# Antibody Fv design against a YARHG domain-containing protein

The target is a YARHG domain-containing protein from Methyloligella.

Target sequence: MQAYVTTAVAYALLLGTTVLATADMLKYDGMCAMGLASGKTIQTNCNISEEIAGMHYCFGSEEAKAKFMETPEPNIAKAEKFYQSLE

Starting Fv, numbered sequentially along each chain: VH: EVQLVESGGGLVQPGGSLRLSCAASGFTFDDYSMHWVRQAPGKGLEWVASIFAFIGFISYADSVKGRFTISADTSKNTAYLQMNSLRAEDTAVYYCARAEWEDDDDDDDDISYFFDYWGQGTLVTVSS VL: DIQMTQSPSSLSASVGDRVTITCRASQSKSSNLAWYQQKPGKAPKLLIYSISNLYSGVPSRFSGSRSGTDFTLTISSLQPEDFATYYCQQSSRGIYTFGQGTKVEIK

Predicted complex (target, then binder):
Amino acid sequence: MQAYVTTAVAYALLLGTTVLATADMLKYDGMCAMGLASGKTIQTNCNISEEIAGMHYCFGSEEAKAKFMETPEPNIAKAEKFYQSLE
Amino acid sequence: EVQLVESGGGLVQPGGSLRLSCAASGFTFDDYSMHWVRQAPGKGLEWVASIFAFIGFISYADSVKGRFTISADTSKNTAYLQMNSLRAEDTAVYYCARAEWEDDDDDDDDISYFFDYWGQGTLVTVSS
Amino acid sequence: DIQMTQSPSSLSASVGDRVTITCRASQSKSSNLAWYQQKPGKAPKLLIYSISNLYSGVPSRFSGSRSGTDFTLTISSLQPEDFATYYCQQSSRGIYTFGQGTKVEIK
Repeated sequence: MQAYVTTAVAYALLLGTTVLATADMLKYDGMCAMGLASGKTIQTNCNISEEIAGMHYCFGSEEAKAKFMETPEPNIAKAEKFYQSLE
Repeated sequence: EVQLVESGGGLVQPGGSLRLSCAASGFTFDDYSMHWVRQAPGKGLEWVASIFAFIGFISYADSVKGRFTISADTSKNTAYLQMNSLRAEDTAVYYCARAEWEDDDDDDDDISYFFDYWGQGTLVTVSS
Repeated sequence: DIQMTQSPSSLSASVGDRVTITCRASQSKSSNLAWYQQKPGKAPKLLIYSISNLYSGVPSRFSGSRSGTDFTLTISSLQPEDFATYYCQQSSRGIYTFGQGTKVEIK
């Protein structure tokens, strides 16, 4: 309930600019993308997010989002590499 | 050795279209972002667009948004610039460049980007 | 969003002179600045990255430094092959910006 409500609110807030997305459009199962880029697993409620290439990237804070988006390419590469290593 | 070879430049009328290609070799294409940087005759460098093909992260300069589309074919190690609704002010040499970045040991805020390899350029002339 | 103001727009100098070129950024960024050299009819080439790091094969007479939002390229003893146009560059949030260039001419 809480995860779906949070996801629906985040997607509803994005409806003015994006197509309504399902939960499987979340990158990294809703973990903080900047956390993953730094080698940490931090769960979020995805209240703070950014859409990149059709996927929703979640953040634990506005500060984490700003840091991630300042230099997206290396941060995406690091987050992806670390997330794959968890599987 | 790293090589970038641009092609597709030429003479085109205002309102016309051209497609530029940047054939890359000597490196893992998806590990870098690929860029178009242009230079009008007698003028300075102007960044145009970038693509990080790893996940399709794309950026454009305001001057070309809605008219230019950057893309990549990773199976061919090639970046493209589709230029539509061309104007006289788009006349320039178009360079392809590879960006590398350097990360700080302790802090991601200190990531620095730089263009370490450039192609020879291809001339686009927009004229009646 | 970054605006780069480069000065001077041109300068004349003699072989052996110390040359200084300044790039002022509209935003304070810690290490995200590079310098390029471009000769007529040629692609730019990287000289310095991350403010002060010499790229491979670049002569040690080139150096870079920072004071606040002012970034400086210095050529300690100008050589005949250094007559060129020089550009600074920064990036932020996926957007890349060059200074307008400094042409270094023989006196």

All structures and binding effects described here, however plausible, come from computation and not from measurement.

## 1. Mutant H:I55W

H:I55W is predicted to shift binding very unfavorably relative to the starting design. In CDR-H2, H:I55 rests against the target's helical residue I76 (H: and L: mark the binder's heavy and light chains, and target residues have no prefix). With tryptophan, no reliable complex emerges, which suggests that the indole is too bulky for this spot.

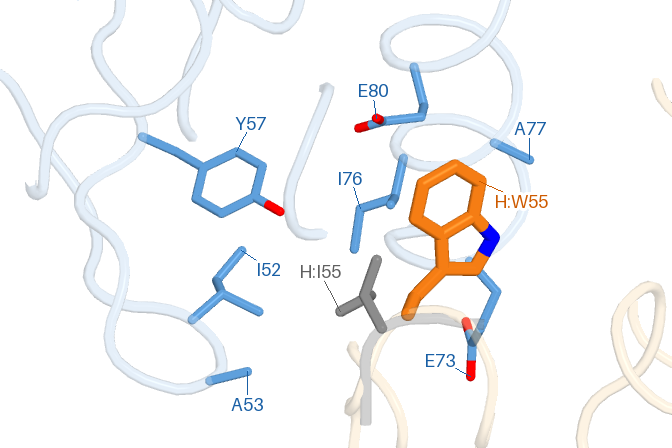
H:I55W on the earlier pose, with the old side chain gray, the new one orange and target residues, including I52, I76 and E80, blue. In every panel, a dashed line is a polar contact in that particular model; only those that persist from model to model count as bonds in the text.

## 2. Mutant H:F54I

The predicted affinity of H:F54I sinks below that of the starting design. The CDR-H2 ring of H:F54 lies against I76 and E80, whereas isoleucine keeps no lasting contact with the target. It is still hydrophobic, but probably lacks the reach to cover this helix face.

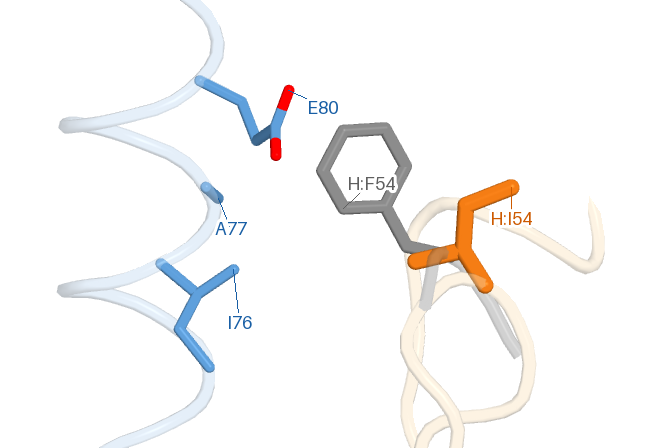
H:F54I beside target residues I76, A77 and E80.

## 3. Mutant L:R93T

L:R93T is probably a worse binder. In CDR-L3, L:R93 leans on M69 and forms a backbone-to-backbone hydrogen bond with E70. Threonine keeps that bond and touches E70, but gives up M69, and the hydrogen bond from L:Y96 to E73 also disappears. Arginine's long aliphatic stem may be what suits the methionine.

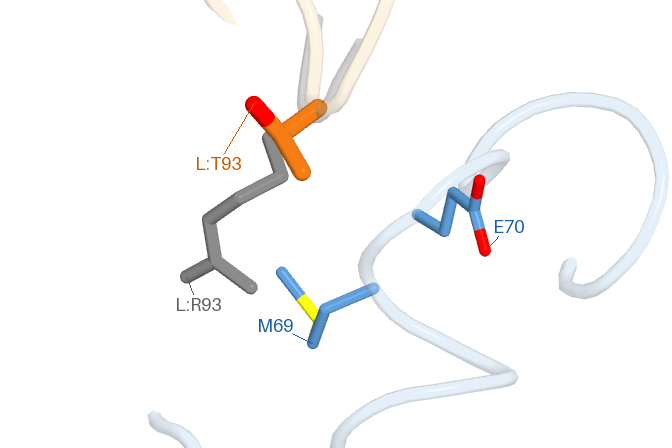
L:R93T beside target residues M69 and E70.

## 4. Mutant H:F57V

The expected effect of H:F57V is to weaken binding. H:F57 in CDR-H2 spans I52, P72 and E73, while valine reaches only P72.

The binder also moves. H:S33 gains a hydrogen bond to E73, H:F52 meets P72 and H:I55 meets I52, but H:F54 leaves E80, and both L:S92 and L:R93 lose their hydrogen bonds to E70. The ring appears to help set the orientation of the whole Fv.

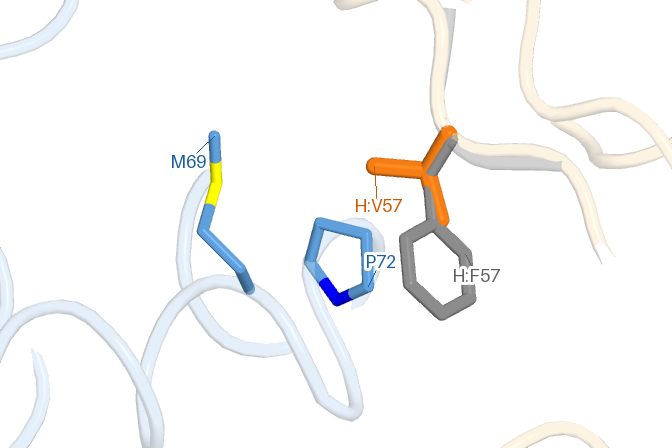
H:F57V near target residues M69 and P72, with the old binder placed on the new pose.

## 5. Mutant H:F52H

Between the starting design and H:F52H, the better predicted binder is the starting design. Histidine retains the contact that this CDR-H2 phenylalanine makes with E73, and H:I55 now touches E73 too. However, H:F54 loses I76 and E80, and L:Y96 loses its hydrogen bond to E73. A smaller, more polar ring may support the neighboring side chains less well.

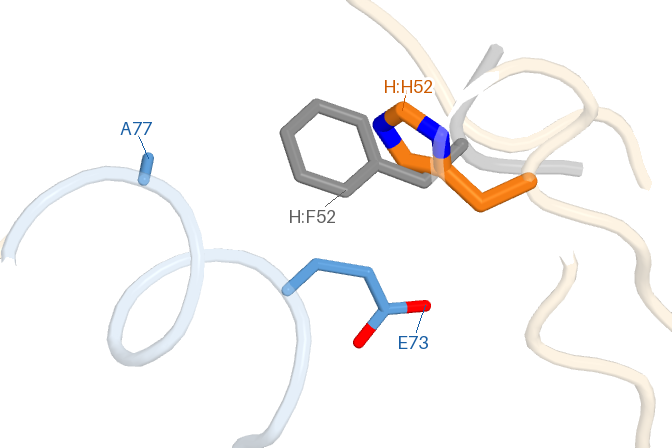
H:F52H beside target residues E73 and A77.

## 6. Mutant H:Y113G

The sequence containing H:Y113G is predicted to bind far more loosely. H:Y113 in CDR-H3 covers T71, E73 and P74 and hydrogen-bonds to E73. Glycine has no side chain to do either job, and no dependable binding mode is found. Added loop flexibility could compound the loss.

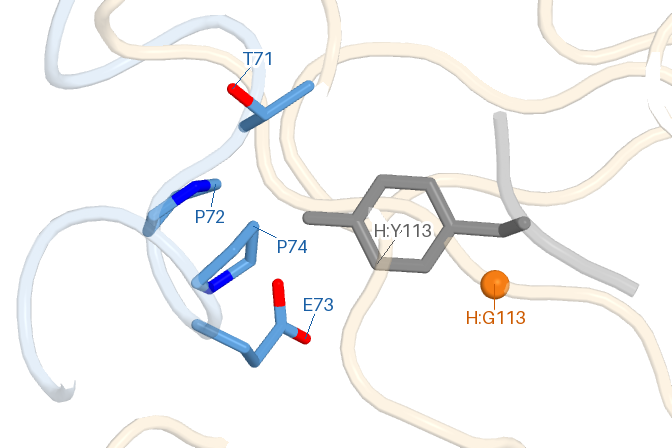
H:Y113G on the earlier pose, beside target residues T71, P72, E73 and P74.

## 7. Mutant H:F57W

H:F57W shifts predicted binding sharply for the worse. Phenylalanine fits against I52, P72 and E73, but with tryptophan the placement of the Fv becomes uncertain. Since valine also fares poorly, the site seems to select for size and shape as well as hydrophobicity.

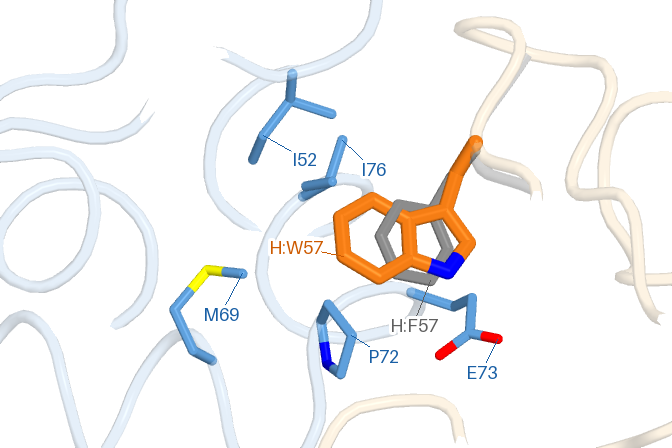
H:F57W among target residues I52, M69, P72, E73 and I76.

## 8. Mutant H:F52N

The affinity of H:F52N probably falls far below that of the starting design. The contacts change just as with histidine: position 52 stays on E73 and H:I55 joins it, while H:F54 leaves I76 and E80 and the L:Y96 bond to E73 breaks. The contacts therefore do not explain the larger penalty, which may reflect the complete loss of a ring.

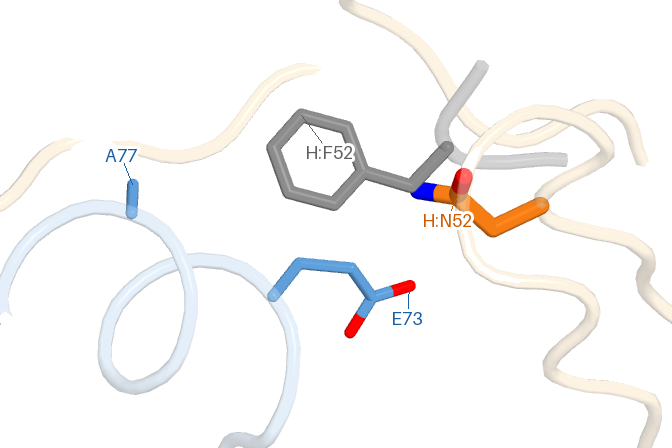
H:F52N beside target residues E73 and A77.

## 9. Mutant H:I55V

H:I55V is probably a better binder than the starting design and is carried forward as the best design so far. Valine touches I76 just as isoleucine does, so the contacts offer no clear cause. Given the tryptophan result, a plausible inference is that space is tight and a shorter branched side chain fits more comfortably.

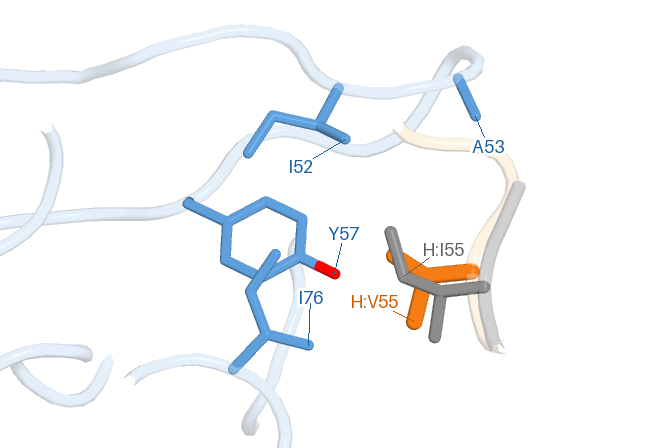
H:I55V among target residues I52, A53, Y57 and I76.

## 10. Mutant H:F52K

Added to the H:I55V design, H:F52K is expected to weaken binding greatly. In this background H:F52 lies against both E73 and I76, and lysine yields no credible complex. Although it could in principle pair with E73, the position appears to need a nonpolar ring more than a complementary charge.

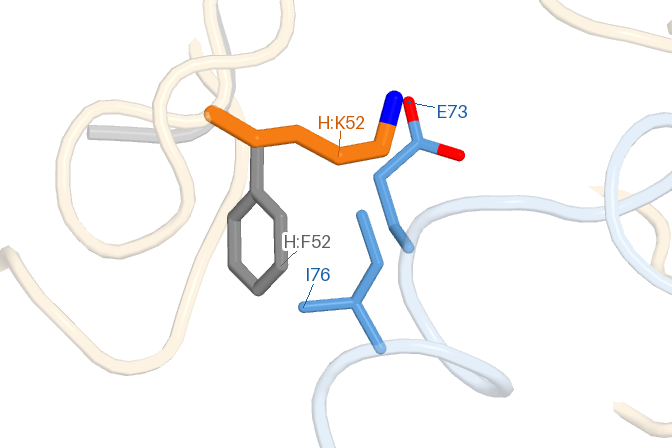
H:F52K on the earlier pose, beside target residues E73 and I76.

## 11. Mutant H:Y113Q

Compared with the best design so far, H:Y113Q is the better predicted binder, and the change is kept. Glutamine gives up tyrosine's packing against E73 but preserves the hydrogen bond to it and the contacts with T71 and P74. Elsewhere, H:W101 gains A77 and H:F54 loses I76.

Set beside the glycine result, this suggests that the position needs a side chain that reaches the target and donates a hydrogen bond, but need not be aromatic.

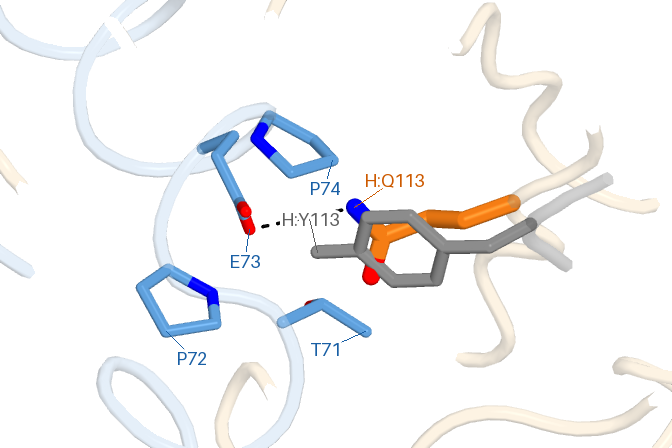
H:Y113Q beside target residues T71, P72, E73 and P74.

## 12. Mutant H:F54P

The sequence containing H:F54P is predicted to bind more tightly than the H:I55V/H:Y113Q design and replaces it as the best design so far. H:F54 touches only E80 at this stage, and proline makes no persistent target contact. Its neighbors gain instead, with H:F52 reaching A77 and H:V55 reaching E80.

Isoleucine also loses contact here, yet is predicted to weaken binding. Proline may differ by restraining CDR-H2 in a useful shape, although the two changes are tested in different backgrounds.

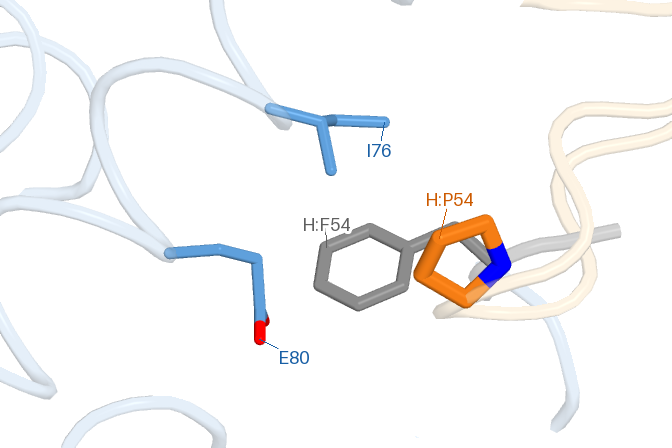
H:F54P beside target residues I76 and E80.

## 13. Mutant H:G56W

H:G56W leaves predicted binding about where it was and is not carried forward. Both glycine and tryptophan at this CDR-H2 position only graze A53, in a target loop. The indole probably lies at the edge of the interface, where bulk is tolerated but adds little.

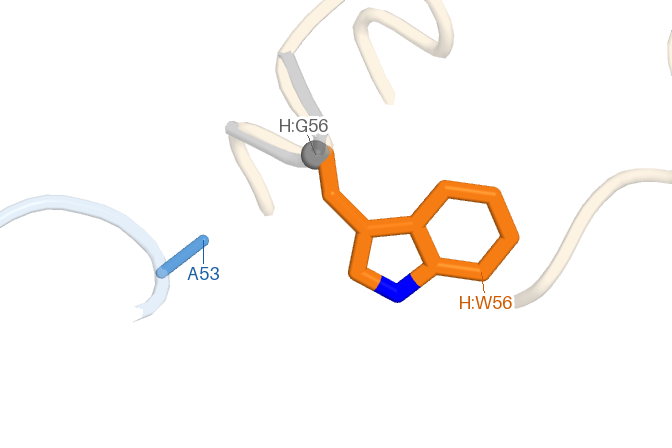
H:G56W near target residue A53.

## 14. Mutant L:Y96N

The predicted affinity of L:Y96N drops far below that of the best design so far. L:Y96 in CDR-L3 hydrogen-bonds to E73, and with asparagine the Fv has no well-defined position on the target. The amide can donate a hydrogen bond, but is probably too short to reach the carboxylate.

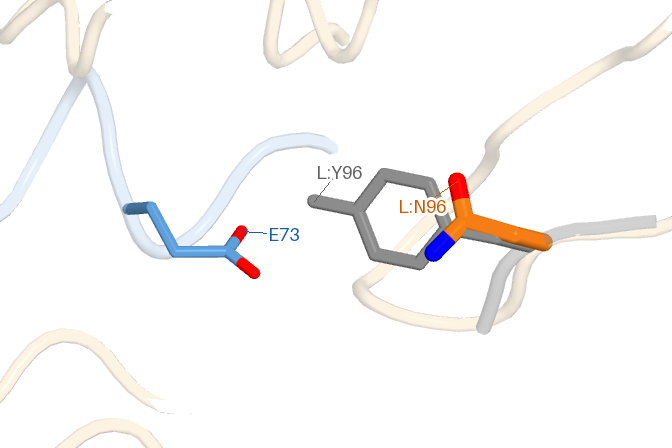
L:Y96N on the earlier pose, with target residue E73.

## 15. Mutant L:L33F

L:L33F is probably a much worse binder. L:L33 in CDR-L1 has no regular contact with the target, yet phenylalanine leaves the complex unresolved, so direct contacts cannot explain the result. This position usually points into the light-chain core, where a larger side chain could distort the binding loops.

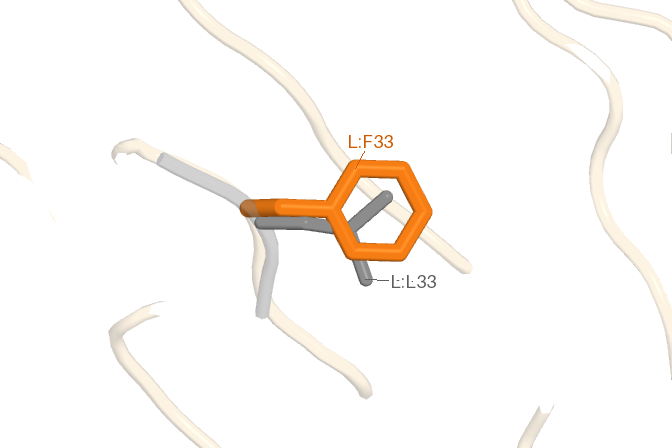
L:L33F on the earlier pose, with no target residue close enough to be drawn.

## 16. Mutant L:S92R

The computed effect of L:S92R is to weaken binding severely. L:S92 in CDR-L3 hydrogen-bonds to E70. Arginine forms no stable target contact despite its opposite charge to E70, the binder shifts, and H:W101 loses E73. The long side chain probably cannot fit the geometry that serine satisfies.

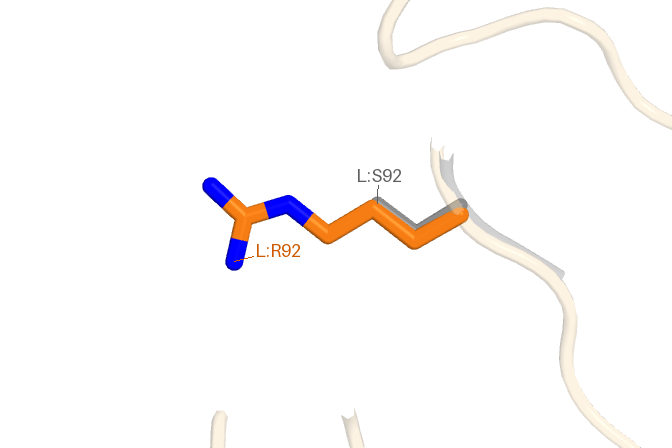
L:S92R with the old binder placed on the new pose and no target residue close enough to be drawn.

## 17. Mutant L:Y96T

The best design so far is predicted to bind far better than L:Y96T, which gives no trustworthy complex. Threonine has a hydroxyl, like the tyrosine that bonds to E73, but holds it close to the backbone. As with asparagine, a polar group without the reach seems insufficient.

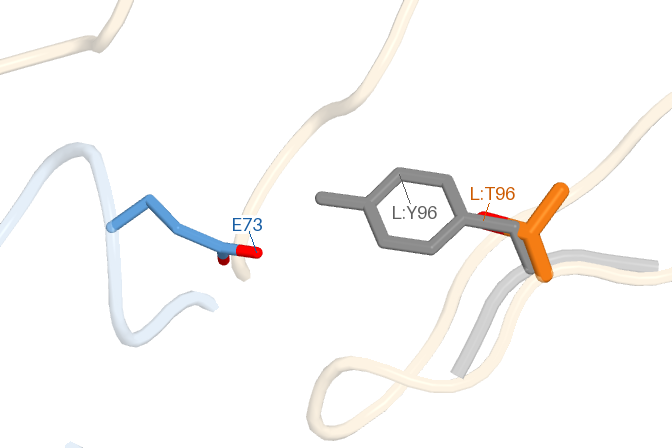
L:Y96T on the earlier pose, with target residue E73.

## 18. Mutant L:Y96G

The sequence containing L:Y96G is expected to bind far more loosely. Glycine removes both the ring and the hydroxyl that bonds to E73, and again no binding mode is well supported. All the replacements tried here are smaller than tyrosine, so lost bulk may matter alongside the lost bond.

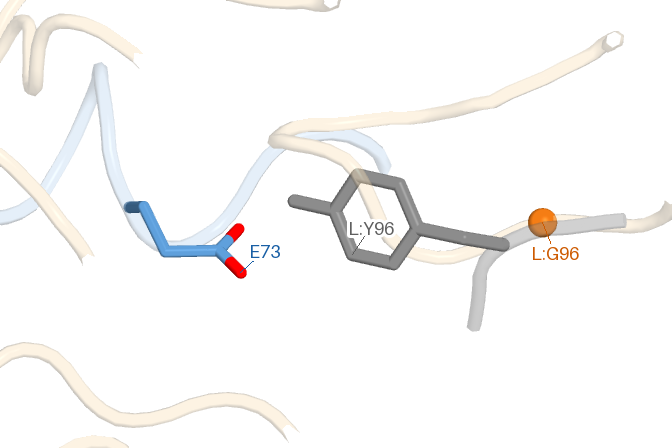
L:Y96G on the earlier pose, with target residue E73.

## Final design

The best design overall is H:F54P/H:I55V/H:Y113Q. It has a confidently modelled interface and is predicted to bind far better than the starting design.

Final sequence: VH: EVQLVESGGGLVQPGGSLRLSCAASGFTFDDYSMHWVRQAPGKGLEWVASIFAPVGFISYADSVKGRFTISADTSKNTAYLQMNSLRAEDTAVYYCARAEWEDDDDDDDDISQFFDYWGQGTLVTVSS VL: DIQMTQSPSSLSASVGDRVTITCRASQSKSSNLAWYQQKPGKAPKLLIYSISNLYSGVPSRFSGSRSGTDFTLTISSLQPEDFATYYCQQSSRGIYTFGQGTKVEIK

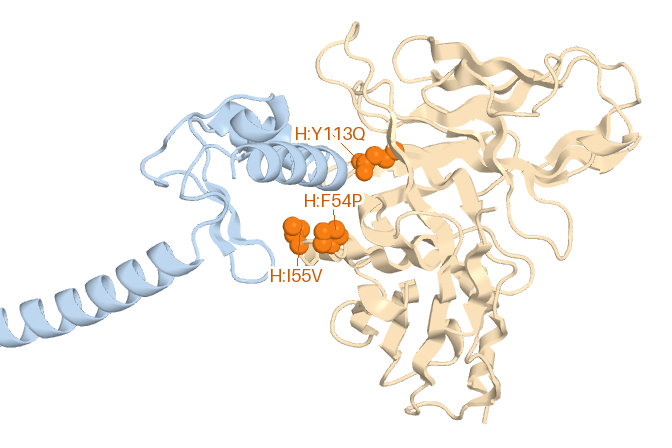
The final complex, with the target pale blue, the binder pale orange and the side chains of H:F54P/H:I55V/H:Y113Q as orange spheres.

## What the predictions favor for this target

The interface centers on the largely helical stretch from K67 to E80, especially E73. The predictions favor hydrogen-bond donors long enough to reach E73, namely glutamine at H:113 and tyrosine at L:96. At E70 they favor the small hydroxyl of L:S92 and the backbone bond from L:R93, whose long side chain also covers M69.

The surface formed by I52, P72, I76 and A77 is best matched by closely fitted nonpolar residues: phenylalanine at H:52 and H:57 and valine at H:55, with proline at H:54 probably shaping the loop. H:W101 and H:I111 cover P74, and H:D103 and H:D109 form salt bridges with K78 and K67, although no mutant tests these positions.

The predictions argue against tryptophan at H:55 or H:57, valine at H:57, polar or charged residues at H:52, short side chains at H:113, L:93 or L:96, and extra bulk at L:33. Positive charge near the target's glutamates is not enough by itself, as lysine at H:52 and arginine at L:92 both carry large predicted penalties.